Supplementary Note: Residue replacements in a helical minibinder against an Rrf2 family regulator

A histidine in a loop, flanked by glycine and prolines, is the most distinctive feature of the site considered here. It belongs to an Rrf2 family transcriptional regulator from Actinomycetes, and the sequence used may be only one domain of that protein.

Target sequence: MSGRASTHFSVAVHVLTYLAGRGGGRAVSSDELSESANVHPVYIRQVLAPLRDAQIVRARRGAHGGWELARHSADIHLDEIFDLTTSEEPMLATHGPSPECSVGREISGILSTLQADVASAVRARLRERTVEGLVSDALLAASNRARQQTDVHPAGVAATRLP

The starting binder is a minibinder of 74 residues: NSKSDAEKLLKRLRKKIAKLEKKIEELERELEEAKKKGDTAMVTFVEVELLEAEFQLVFAQKVMRVVEKIAKNN

Here is the predicted structure of the unmutated complex.
């Protein structure tokens, strides 16, 4: 059982960092994004729809169409992305207790408190990070690898393709 | 039989707790690997998963304590 961050969240973060880094101000097609994230193009559109509605990305029409950032990457915090890509189900998934007995009421109270606490802890951790920060860290990591290799040809610095 | 039902539930809760403890240990190793690589996106994903697993463990432990009271009082 994997509790890794939802697939929608991780794909959204990947797409946003790709747009901020490799996109370089151009619109990026769903096909290019799906190849980079290794997911189907329809899934890219499903993930990006709520981000478009929140004006984090926008779709550009035409021959040079695709997706682009609608905000500066320094203004895109990961807690907002998590909220927009996470299902309506609580993070602590469980079936409802029987409210008619004292045991069921006690367990329901424990669950309600912990659901609020985990949501708060996750949001606090994610608020500290931005898309710009992720891109900067990825660029730094790629630069450190290139420097350690000493003979890396400029064309061979494919690791600067981030994430 | 509420006593027998409570004891069966305790057995399942103990198994769930052990699985969660093992998962947390695995996630802690993944977190350290991601930190060494400077992979901040992966650090982020693992930290969320770790928080979720830790709270699931706390929930299971608290539920187990409630059920233990039922089994003990019979």
């Amino acid at each position: 059982m994997s509790g890794r961050a939802s697939t929608h969240f991780s794909v959204a973060v990947h797409v946003l960092t790709y747009l901020a880094g490799r996109g370089g101000g151009r619109a990026v097609s769903s096909d290019e994004l799906s190849e980079s994230a290794n997911v189907h193009p329809v899934y890219i559109r499903q993930v990006l729809a709520p981000l478009r509605d929140a004006q984090i990305v926008r779709a550009r029409r035409g021959a040079h169409g695709g997706w682009e950032l609608a905000r500066h990457s320094a203004d895109i915090h990961l807690d907002e992305i998590f909220d927009l890509t996470t299902s309506e189900e609580p993070m602590l998934a469980t079936h409802g207790p029987s409210p008619e007995c004292s045991v069921g009421r006690e367990i329901s109270g424990i669950l309600s408190t912990l659901q609020a606490d985990v949501a708060s802890a996750v949001r606090a951790r994610l608020r500290e990070r931005t898309v710009e920060g992720l891109v900067s860290d990825a660029l730094l990591a790629a630069s450190n690898r290139a420097r350690q290799q000493t003979d890396v040809h400029p064309a061979g610095v494919a690791a600067t393709r981030l994430p | 039989n509420s006593k027998s039902d409570a004891e069966k539930l305790l057995k399942r809760l103990r198994k769930k707790i052990a699985k969660l403890e093992k998962k947390i240990e695995e996630l802690e190793r993944e977190l350290e690997e991601a930190k060494k690589k400077g992979d901040t996106a992966m650090v982020t994903f693992v930290e969320v998963e770790l928080l979720e697993a830790e709270f699931q463990l706390v929930f299971a432990q608290k539920v187990m304590r409630v059920v233990e009271k039922i089994a003990k009082n019979n």

All structures and all outcomes in this note are computed, not measured: what is said about binding is a prediction, and no experiment stands behind it.

The histidine is target H95, in the loop running from M91 to E100. Beside it lies a helical surface lined with I107, I110, L111, L114, V118 and V122, and further along stand the basic residues R125 and R129. Binder helix 2 covers much of this surface. Its F45 sits among target F9, S10 and V13, its F55 and F59 reach the leucine-rich stretch, and its E47 forms salt bridges with R125 and R129. Each mutant below is compared with the incumbent, the best design so far.

1. The first mutant combines A6Q, L9Y, T40S and K69R. In the starting design, binder T40 touches target R129, L134 and D137 and hydrogen-bonds to D137, while A6, L9 and K69 have no steady target contact. The combination is favored by the calculation and becomes the incumbent. S40 keeps the D137 hydrogen bond, T44 now contacts R129, and Y9 lightly brushes H95, G96 and P97. The larger aromatic side chain at position 9 may help, but the four replacements are not separated.

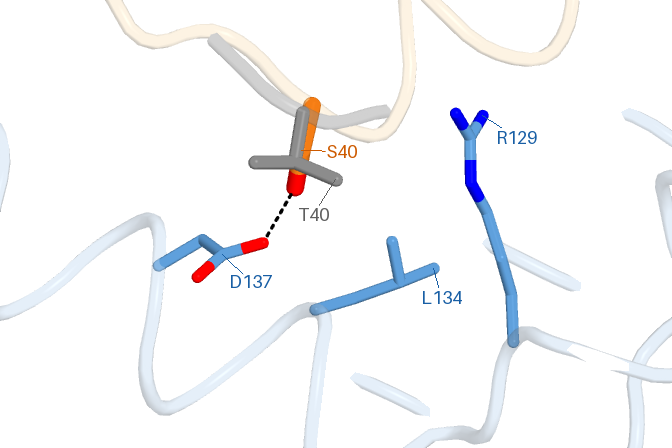
Close-up of T40S near target R129, L134 and D137, with the old side chain in gray, the new one in orange and the target's residues in blue. Here and below, any dashes link polar atoms that lie close in one sampled model; the text follows the consensus of the predictions, so the two can differ.

2. E49M and K62E come next, both on helix 2. Binder E49 forms a salt bridge with target R4, and K62 lies against I110. The calculation strongly disfavors the pair, and the incumbent stands. No dependable docked arrangement emerges, so new contacts cannot be read. Methionine cannot pair with the charge of R4, and K62E reverses a charge; either could plausibly contribute.

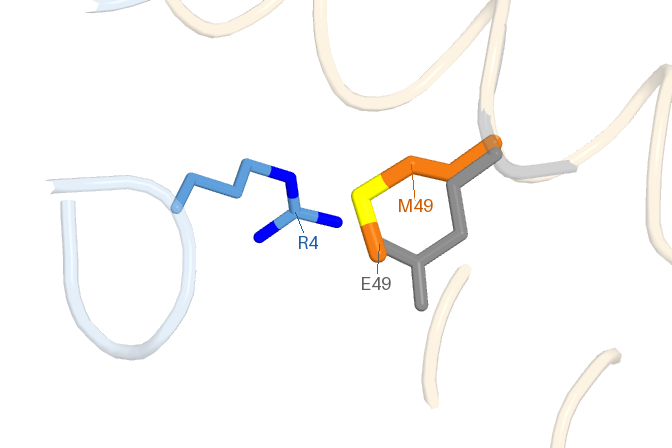
Close-up of E49M near target R4, with the variant laid onto the earlier design's pose.

3. F59L is a single replacement on helix 2, where binder F59 touches target I107, I110, L111 and L114. It is strongly disfavored by the calculation and is not carried forward. L59 still meets L111 and L114 and adds L92, but it gives up I107 and I110, and E52 loses its contact with M91. Leucine is smaller than phenylalanine and lacks its ring, which probably leaves this surface less well covered.

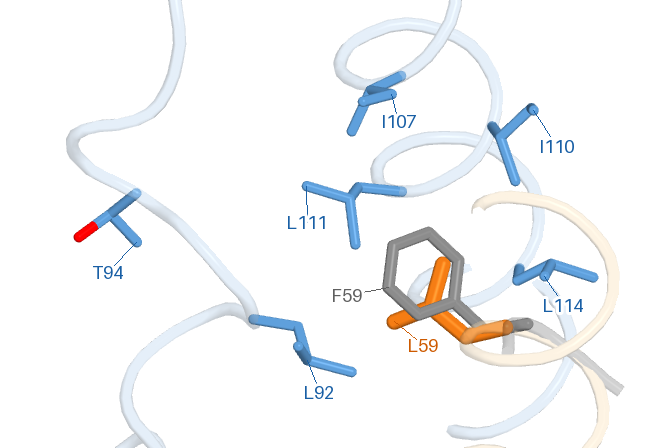
Close-up of F59L with target L92, T94, I107, I110, L111 and L114.

4. V63S exchanges a hydrophobic side chain for a small polar one, further along helix 2. Binder V63 rests on target I107. By the calculation this mutant is favored, and it becomes the incumbent. S63 still touches I107, while Q56 gains L92 and V66 gains I107. The result suggests that position 63 does not depend on a bulky hydrophobic group.

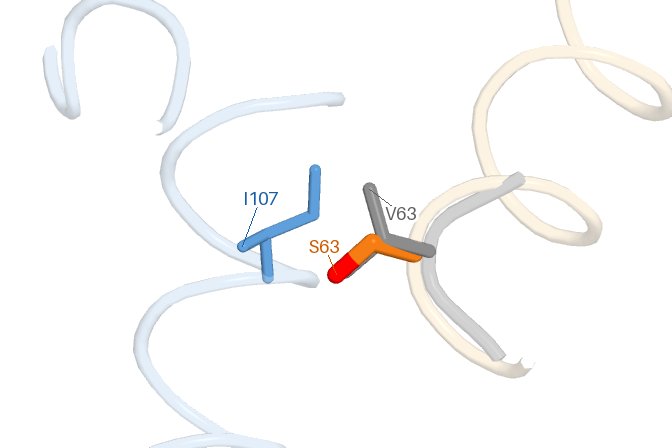
Close-up of V63S beside target I107.

5. F55Y adds a hydroxyl group to a binder aromatic residue that contacts target L114, D117, V118 and A121. The calculation neither favors nor disfavors it, and the incumbent is kept. Y55 retains L114, D117 and V118 but not A121. Elsewhere, L13 and F59 gain contact with H95, and Y9 loses G96. Keeping the ring probably explains why so little changes.

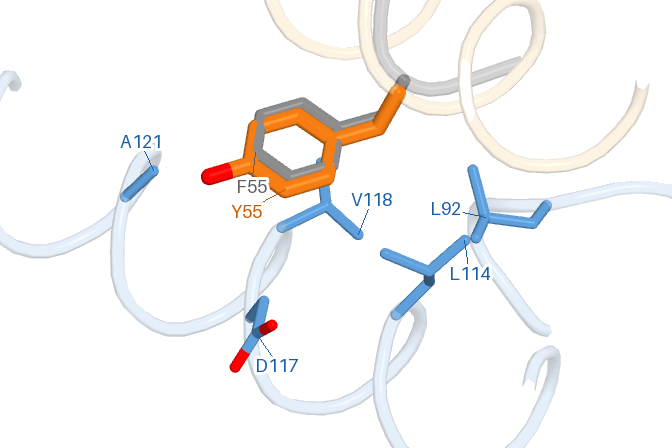
Close-up of F55Y with target L92, L114, D117, V118 and A121.

6. Y9D and K62E are made together. In the incumbent, binder Y9 touches target H95, G96, P97 and I107, and K62 touches I110. Strongly disfavored by the calculation, this mutant is set aside. It yields no docked arrangement that can be trusted. Aspartate removes the aromatic ring at position 9, and K62E again reverses a charge; the two effects cannot be told apart.

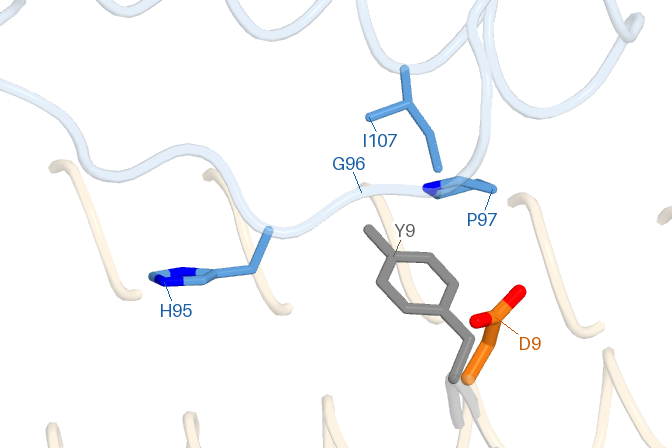
Close-up of Y9D near target H95, G96, P97 and I107, with the variant laid onto the earlier design's pose.

7. V48T and F59V both alter the hydrophobic face of helix 2. Binder V48 contacts target V122 and L126; F59 contacts I107, I110, L111 and L114. The calculation strongly disfavors the mutant, leaving the incumbent in place. Its predicted placement is too uncertain for contacts to be assigned. Valine is much smaller than phenylalanine, in line with the result for F59L, though the share due to V48T is unknown.

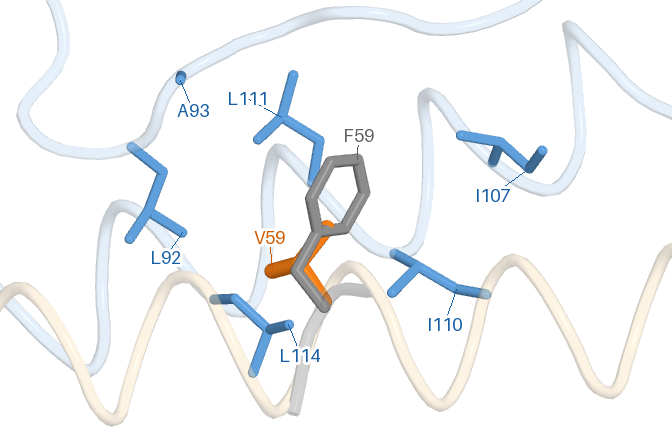
Close-up of F59V with target L92, A93, I107, I110, L111 and L114, with the variant laid onto the earlier design's pose.

8. This mutant carries K23G, L51Q, F59A and I70T. Binder K23 comes only faintly near target M1, whereas L51 meets A121 and V122, F59 meets I107, I110, L111 and L114, and I70 meets V103. The combination is strongly disfavored by the calculation and goes no further. Again, no reliable arrangement is found. Three hydrophobic contact residues become smaller or more polar at once, a likely cause that cannot be assigned to any one of them.

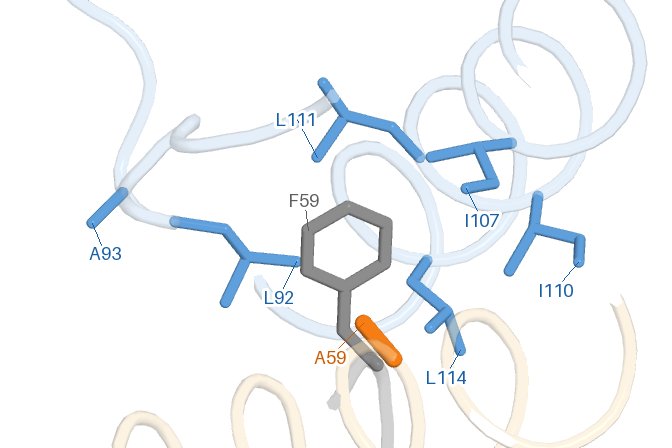
Close-up of F59A with target L92, A93, I107, I110, L111 and L114, with the variant laid onto the earlier design's pose.

9. A41V and F55I are paired. Binder A41 makes only slight contact with target L134, while F55 touches L114, D117, V118 and A121. Strong disfavor from the calculation follows, and the incumbent remains. The predicted complex is not definite enough to give new contacts. Isoleucine lacks the aromatic ring that F55Y preserves, which may matter, but A41V is not ruled out.

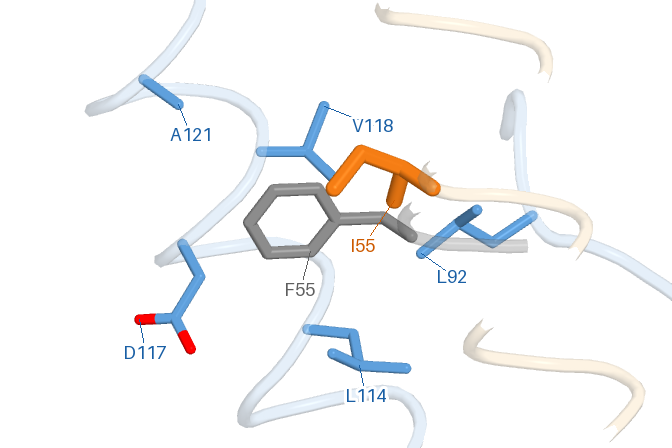
Close-up of F55I with target L92, L114, D117, V118 and A121.

10. E52I is combined with F55Y. Binder E52 hydrogen-bonds to target S2, and F55 touches L114, D117, V118 and A121. The calculation favors this mutant, which becomes the incumbent. I52 now rests on M91, Y55 keeps all but A121, D5 and Q6 reach P99, and Y9 gains S98 while losing G96; E47 no longer packs against R125. Since F55Y alone changes little, E52I probably supplies much of the gain, by matching a hydrophobic side chain to M91.

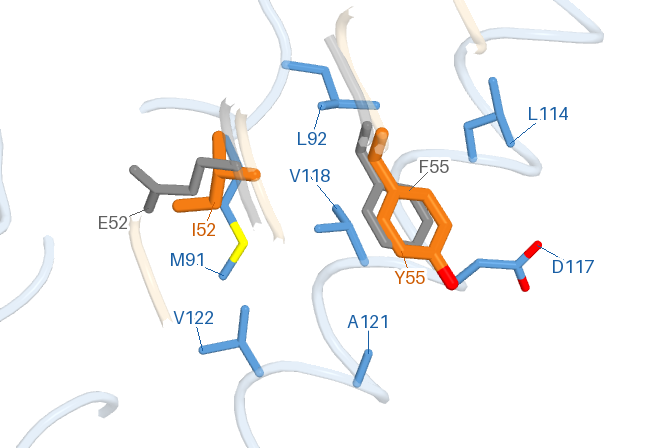
Close-up of F55Y and E52I with target M91, L92, L114, D117, V118, A121 and V122.

11. Y9H, K23W, G38H and R69N are introduced together. Binder Y9 touches target H95, P97, S98, P99 and I107, and R69 forms a salt bridge with E106; G38 is only loosely near D137 and A141, and K23 touches nothing steadily. The mutant is disfavored by the calculation, so the incumbent stays. H9 keeps only P97, N69 makes no steady contact, and D5, Q6 and R12 lose contacts with the loop. Neutral asparagine cannot replace the salt bridge, one possible reason among several.

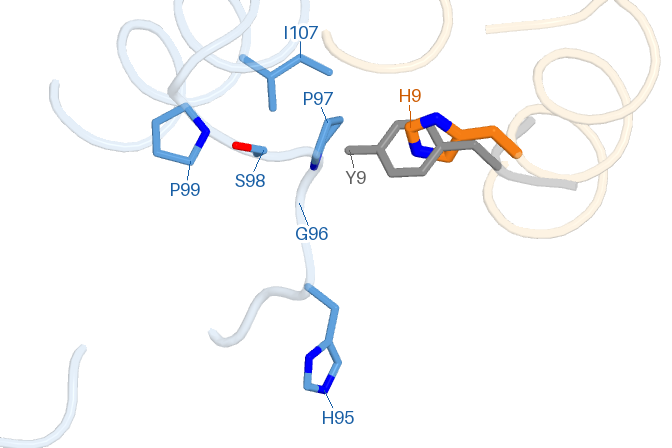
Close-up of Y9H with target H95, G96, P97, S98, P99 and I107.

12. K23N, S40K, E47D and K62M form the next set. Binder S40 hydrogen-bonds to target D137, E47 forms salt bridges with R125 and R129, K62 touches I110, and K23 has no steady contact. The calculation disfavors the set strongly, and it is dropped. The binder shifts on the target: K40 only grazes D137 and its neighbors, D47 keeps R129 but not R125, and M62 moves to L114. Aspartate is shorter than glutamate, which may explain the missing salt bridge but not necessarily the whole outcome.

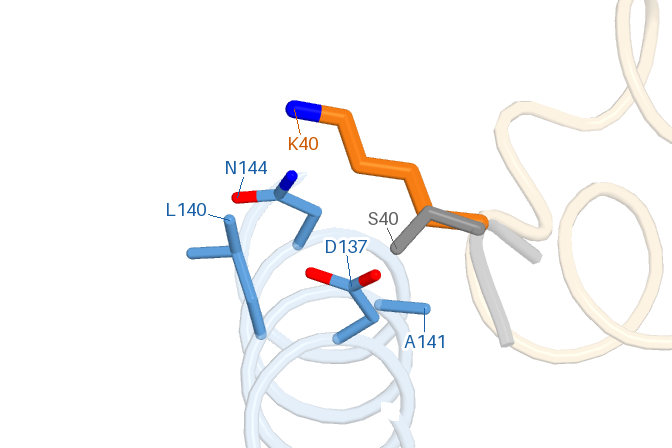
Close-up of S40K with target D137, L140, A141 and N144, with the old binder laid onto the new pose.

13. K16I and L51W affect both helices. The side chain of binder K16 hydrogen-bonds to the backbone of target T94 and to H95, and L51 contacts A121 and V122. Once more the calculation is strongly against the mutant, and the incumbent holds. I16 turns to L92, W51 to R125, and the whole binder shifts, with D5 and Q6 leaving P99. Isoleucine cannot form the side-chain hydrogen bonds of lysine, and tryptophan is far bulkier than leucine; both may contribute.

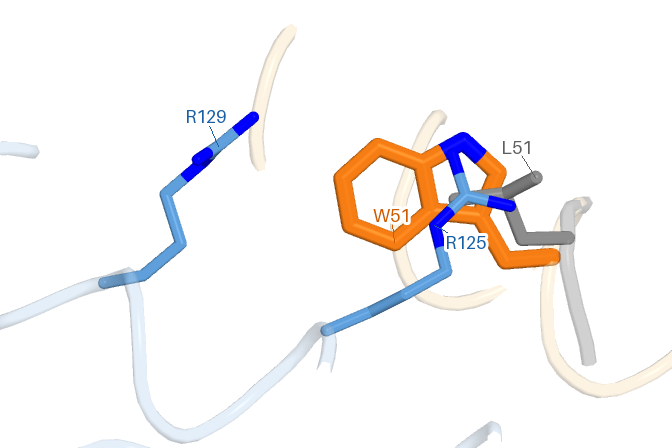
Close-up of L51W with target R125 and R129, with the old binder laid onto the new pose.

14. K62I changes position 62 alone, where binder K62 lies against target I110. It is disfavored by the calculation and is not adopted. I62 still touches I110, but D5 and Q6 lose P99 and Y9 loses S98. The local contact therefore does not explain the result; loss of the lysine charge is one possible reason.

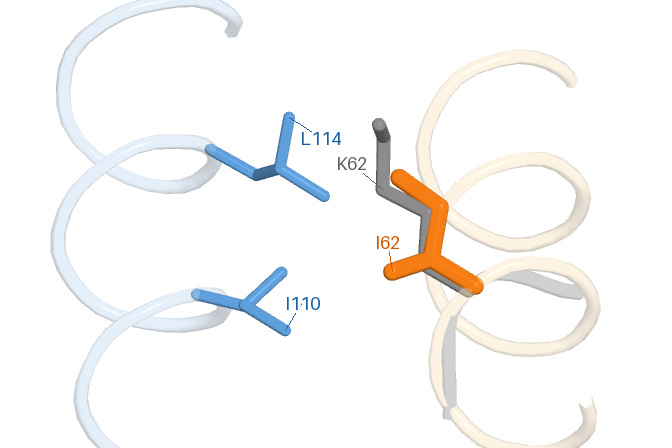
Close-up of K62I with target I110 and L114.

15. E47D, V48L, I52L and S63D all fall on helix 2. Binder E47 pairs with target R125 and R129, V48 touches V122 and L126, I52 touches M91, and S63 hydrogen-bonds to H95 while resting on I107. This mutant is strongly disfavored by the calculation, and the incumbent is retained. The predicted placement is not trustworthy enough to describe. S63D introduces a negative charge beside hydrophobic I107, a possible cause that the other three replacements obscure.

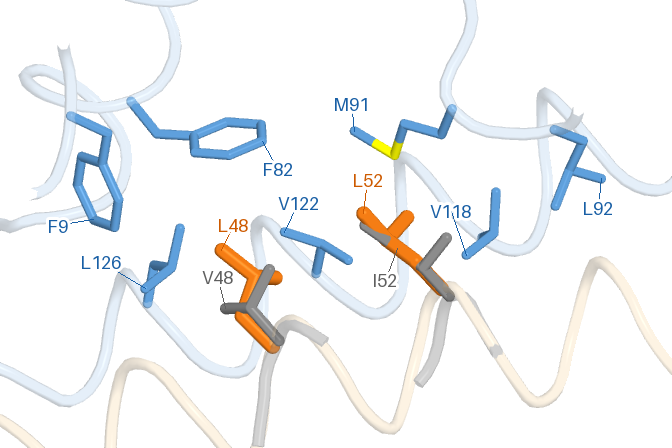
Close-up of I52L and V48L with target F9, F82, M91, L92, V118, V122 and L126, with the variant laid onto the earlier design's pose.

16. S2F, L13P, K23L and R69Y are combined. Binder L13 touches target H95 and R69 forms a salt bridge with E106; S2 and K23 have no steady contact. The calculation strongly disfavors the result, and the incumbent persists. None of the four new residues makes a steady contact, and D5, Q6 and Y9 lose some of theirs. Proline tends to disrupt a helix, and tyrosine cannot restore the salt bridge; either may be responsible.

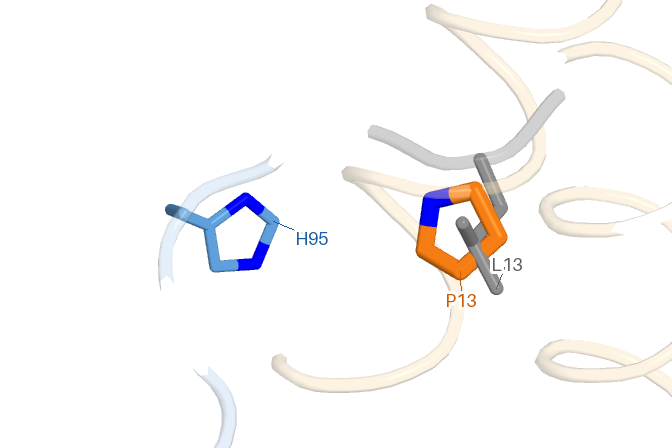
Close-up of L13P near target H95.

17. K37Q removes a positive charge near the end of helix 1, where binder K37 is only loosely near target A141. The calculation is indifferent, neither favoring nor disfavoring it, and the incumbent is unchanged. Q37 remains at the margin, near A141 and R145. With so little contact before or after, a small effect is unsurprising.

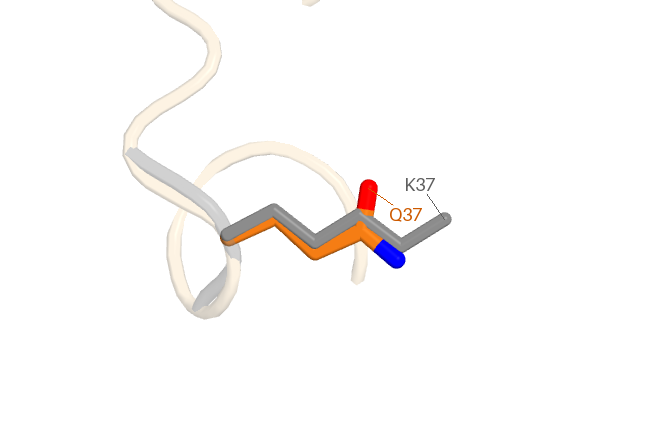
Close-up of K37Q, with no target residue close enough to be drawn.

18. Y55M and V66T are made together. Binder Y55 touches target L114, D117 and V118, and V66 touches V103, E106 and I107. The pair is disfavored by the calculation and is not kept. M55 holds its contacts and adds L92, but T66 keeps only E106, and D5, Y9 and R12 lose loop contacts. Threonine is more polar than valine and may suit V103 and I107 less well, though Y55M also removes an aromatic ring.

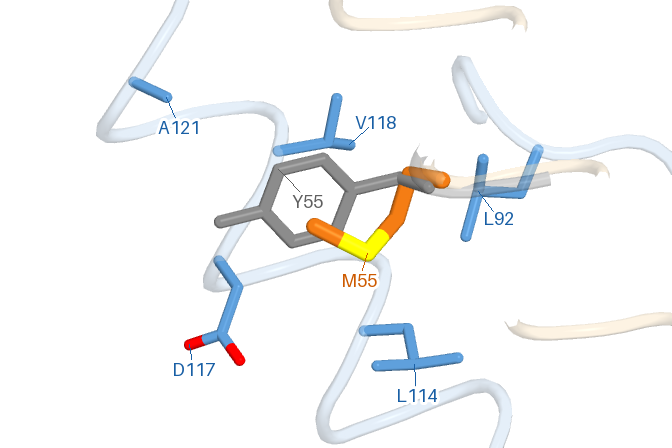
Close-up of Y55M with target L92, L114, D117, V118 and A121.

19. S2I, D5E, L13M and A60P make up this mutant. Binder D5 rests on target P99, L13 touches H95, A60 lies only marginally near H95, and S2 has no steady contact. The calculation disfavors it, and the incumbent remains. I2 reaches E100 and E5 keeps P99, but M13 holds H95 only weakly, Y9 loses P97 and S98, and R12 loses its hydrogen bond to the backbone of H95. Proline within helix 2 is a plausible cause, not an isolated one.

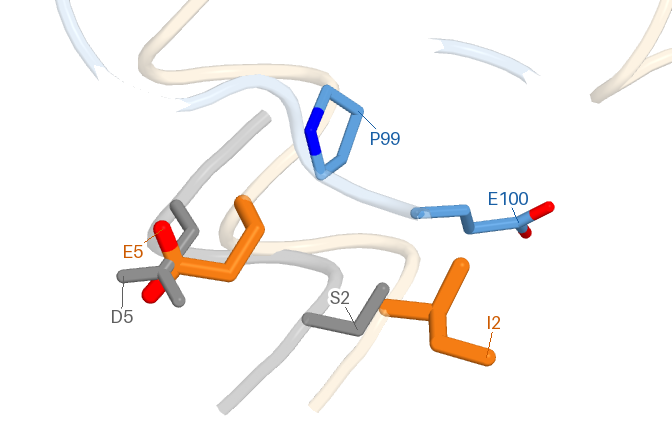
Close-up of D5E and S2I with target P99 and E100.

The overall best design is the tenth mutant, which the calculation strongly favors over the starting binder: NSKSDQEKYLKRLRKKIAKLEKKIEELERELEEAKKKGDSAMVTFVEVELLIAEYQLVFAQKSMRVVERIAKNN

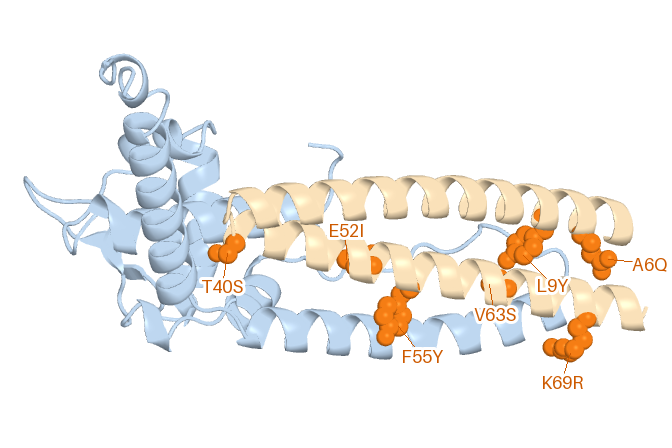
The whole final complex, with the target in pale blue, the binder in pale orange and the side chains that differ from the start as orange spheres.

What this target wants, as far as the predictions show, is a broad hydrophobic face on helix 2 with polar contacts around it. Position 59 carries the clearest requirement: phenylalanine is favored against I107, I110, L111 and L114, and leucine alone is strongly disfavored. Valine and alanine fare no better, though only in combinations. Position 55 accepts phenylalanine or tyrosine about equally; isoleucine and methionine appear only in disfavored combinations. Position 52 probably benefits from isoleucine against M91, and position 63 favors small, polar serine over valine.

At the edges, the predictions favor keeping lysine at 62, since isoleucine alone is disfavored and every set containing glutamate or methionine there is strongly disfavored. Glutamate at 47 suits R125 and R129, and glutamate at 49 suits R4, but their replacements are tested only in company. The same doubt applies to arginine at 69 opposite E106, and to lysine at 16 and tyrosine at 9 beside the H95 loop. Positions 23 and 37 barely meet the target, and K37Q has little effect. The predictions favor avoiding smaller side chains at 59 and, more tentatively, proline within either helix, acidic residues at 9, 62 or 63, and loss of the charged partners facing R4, E106, R125 and R129.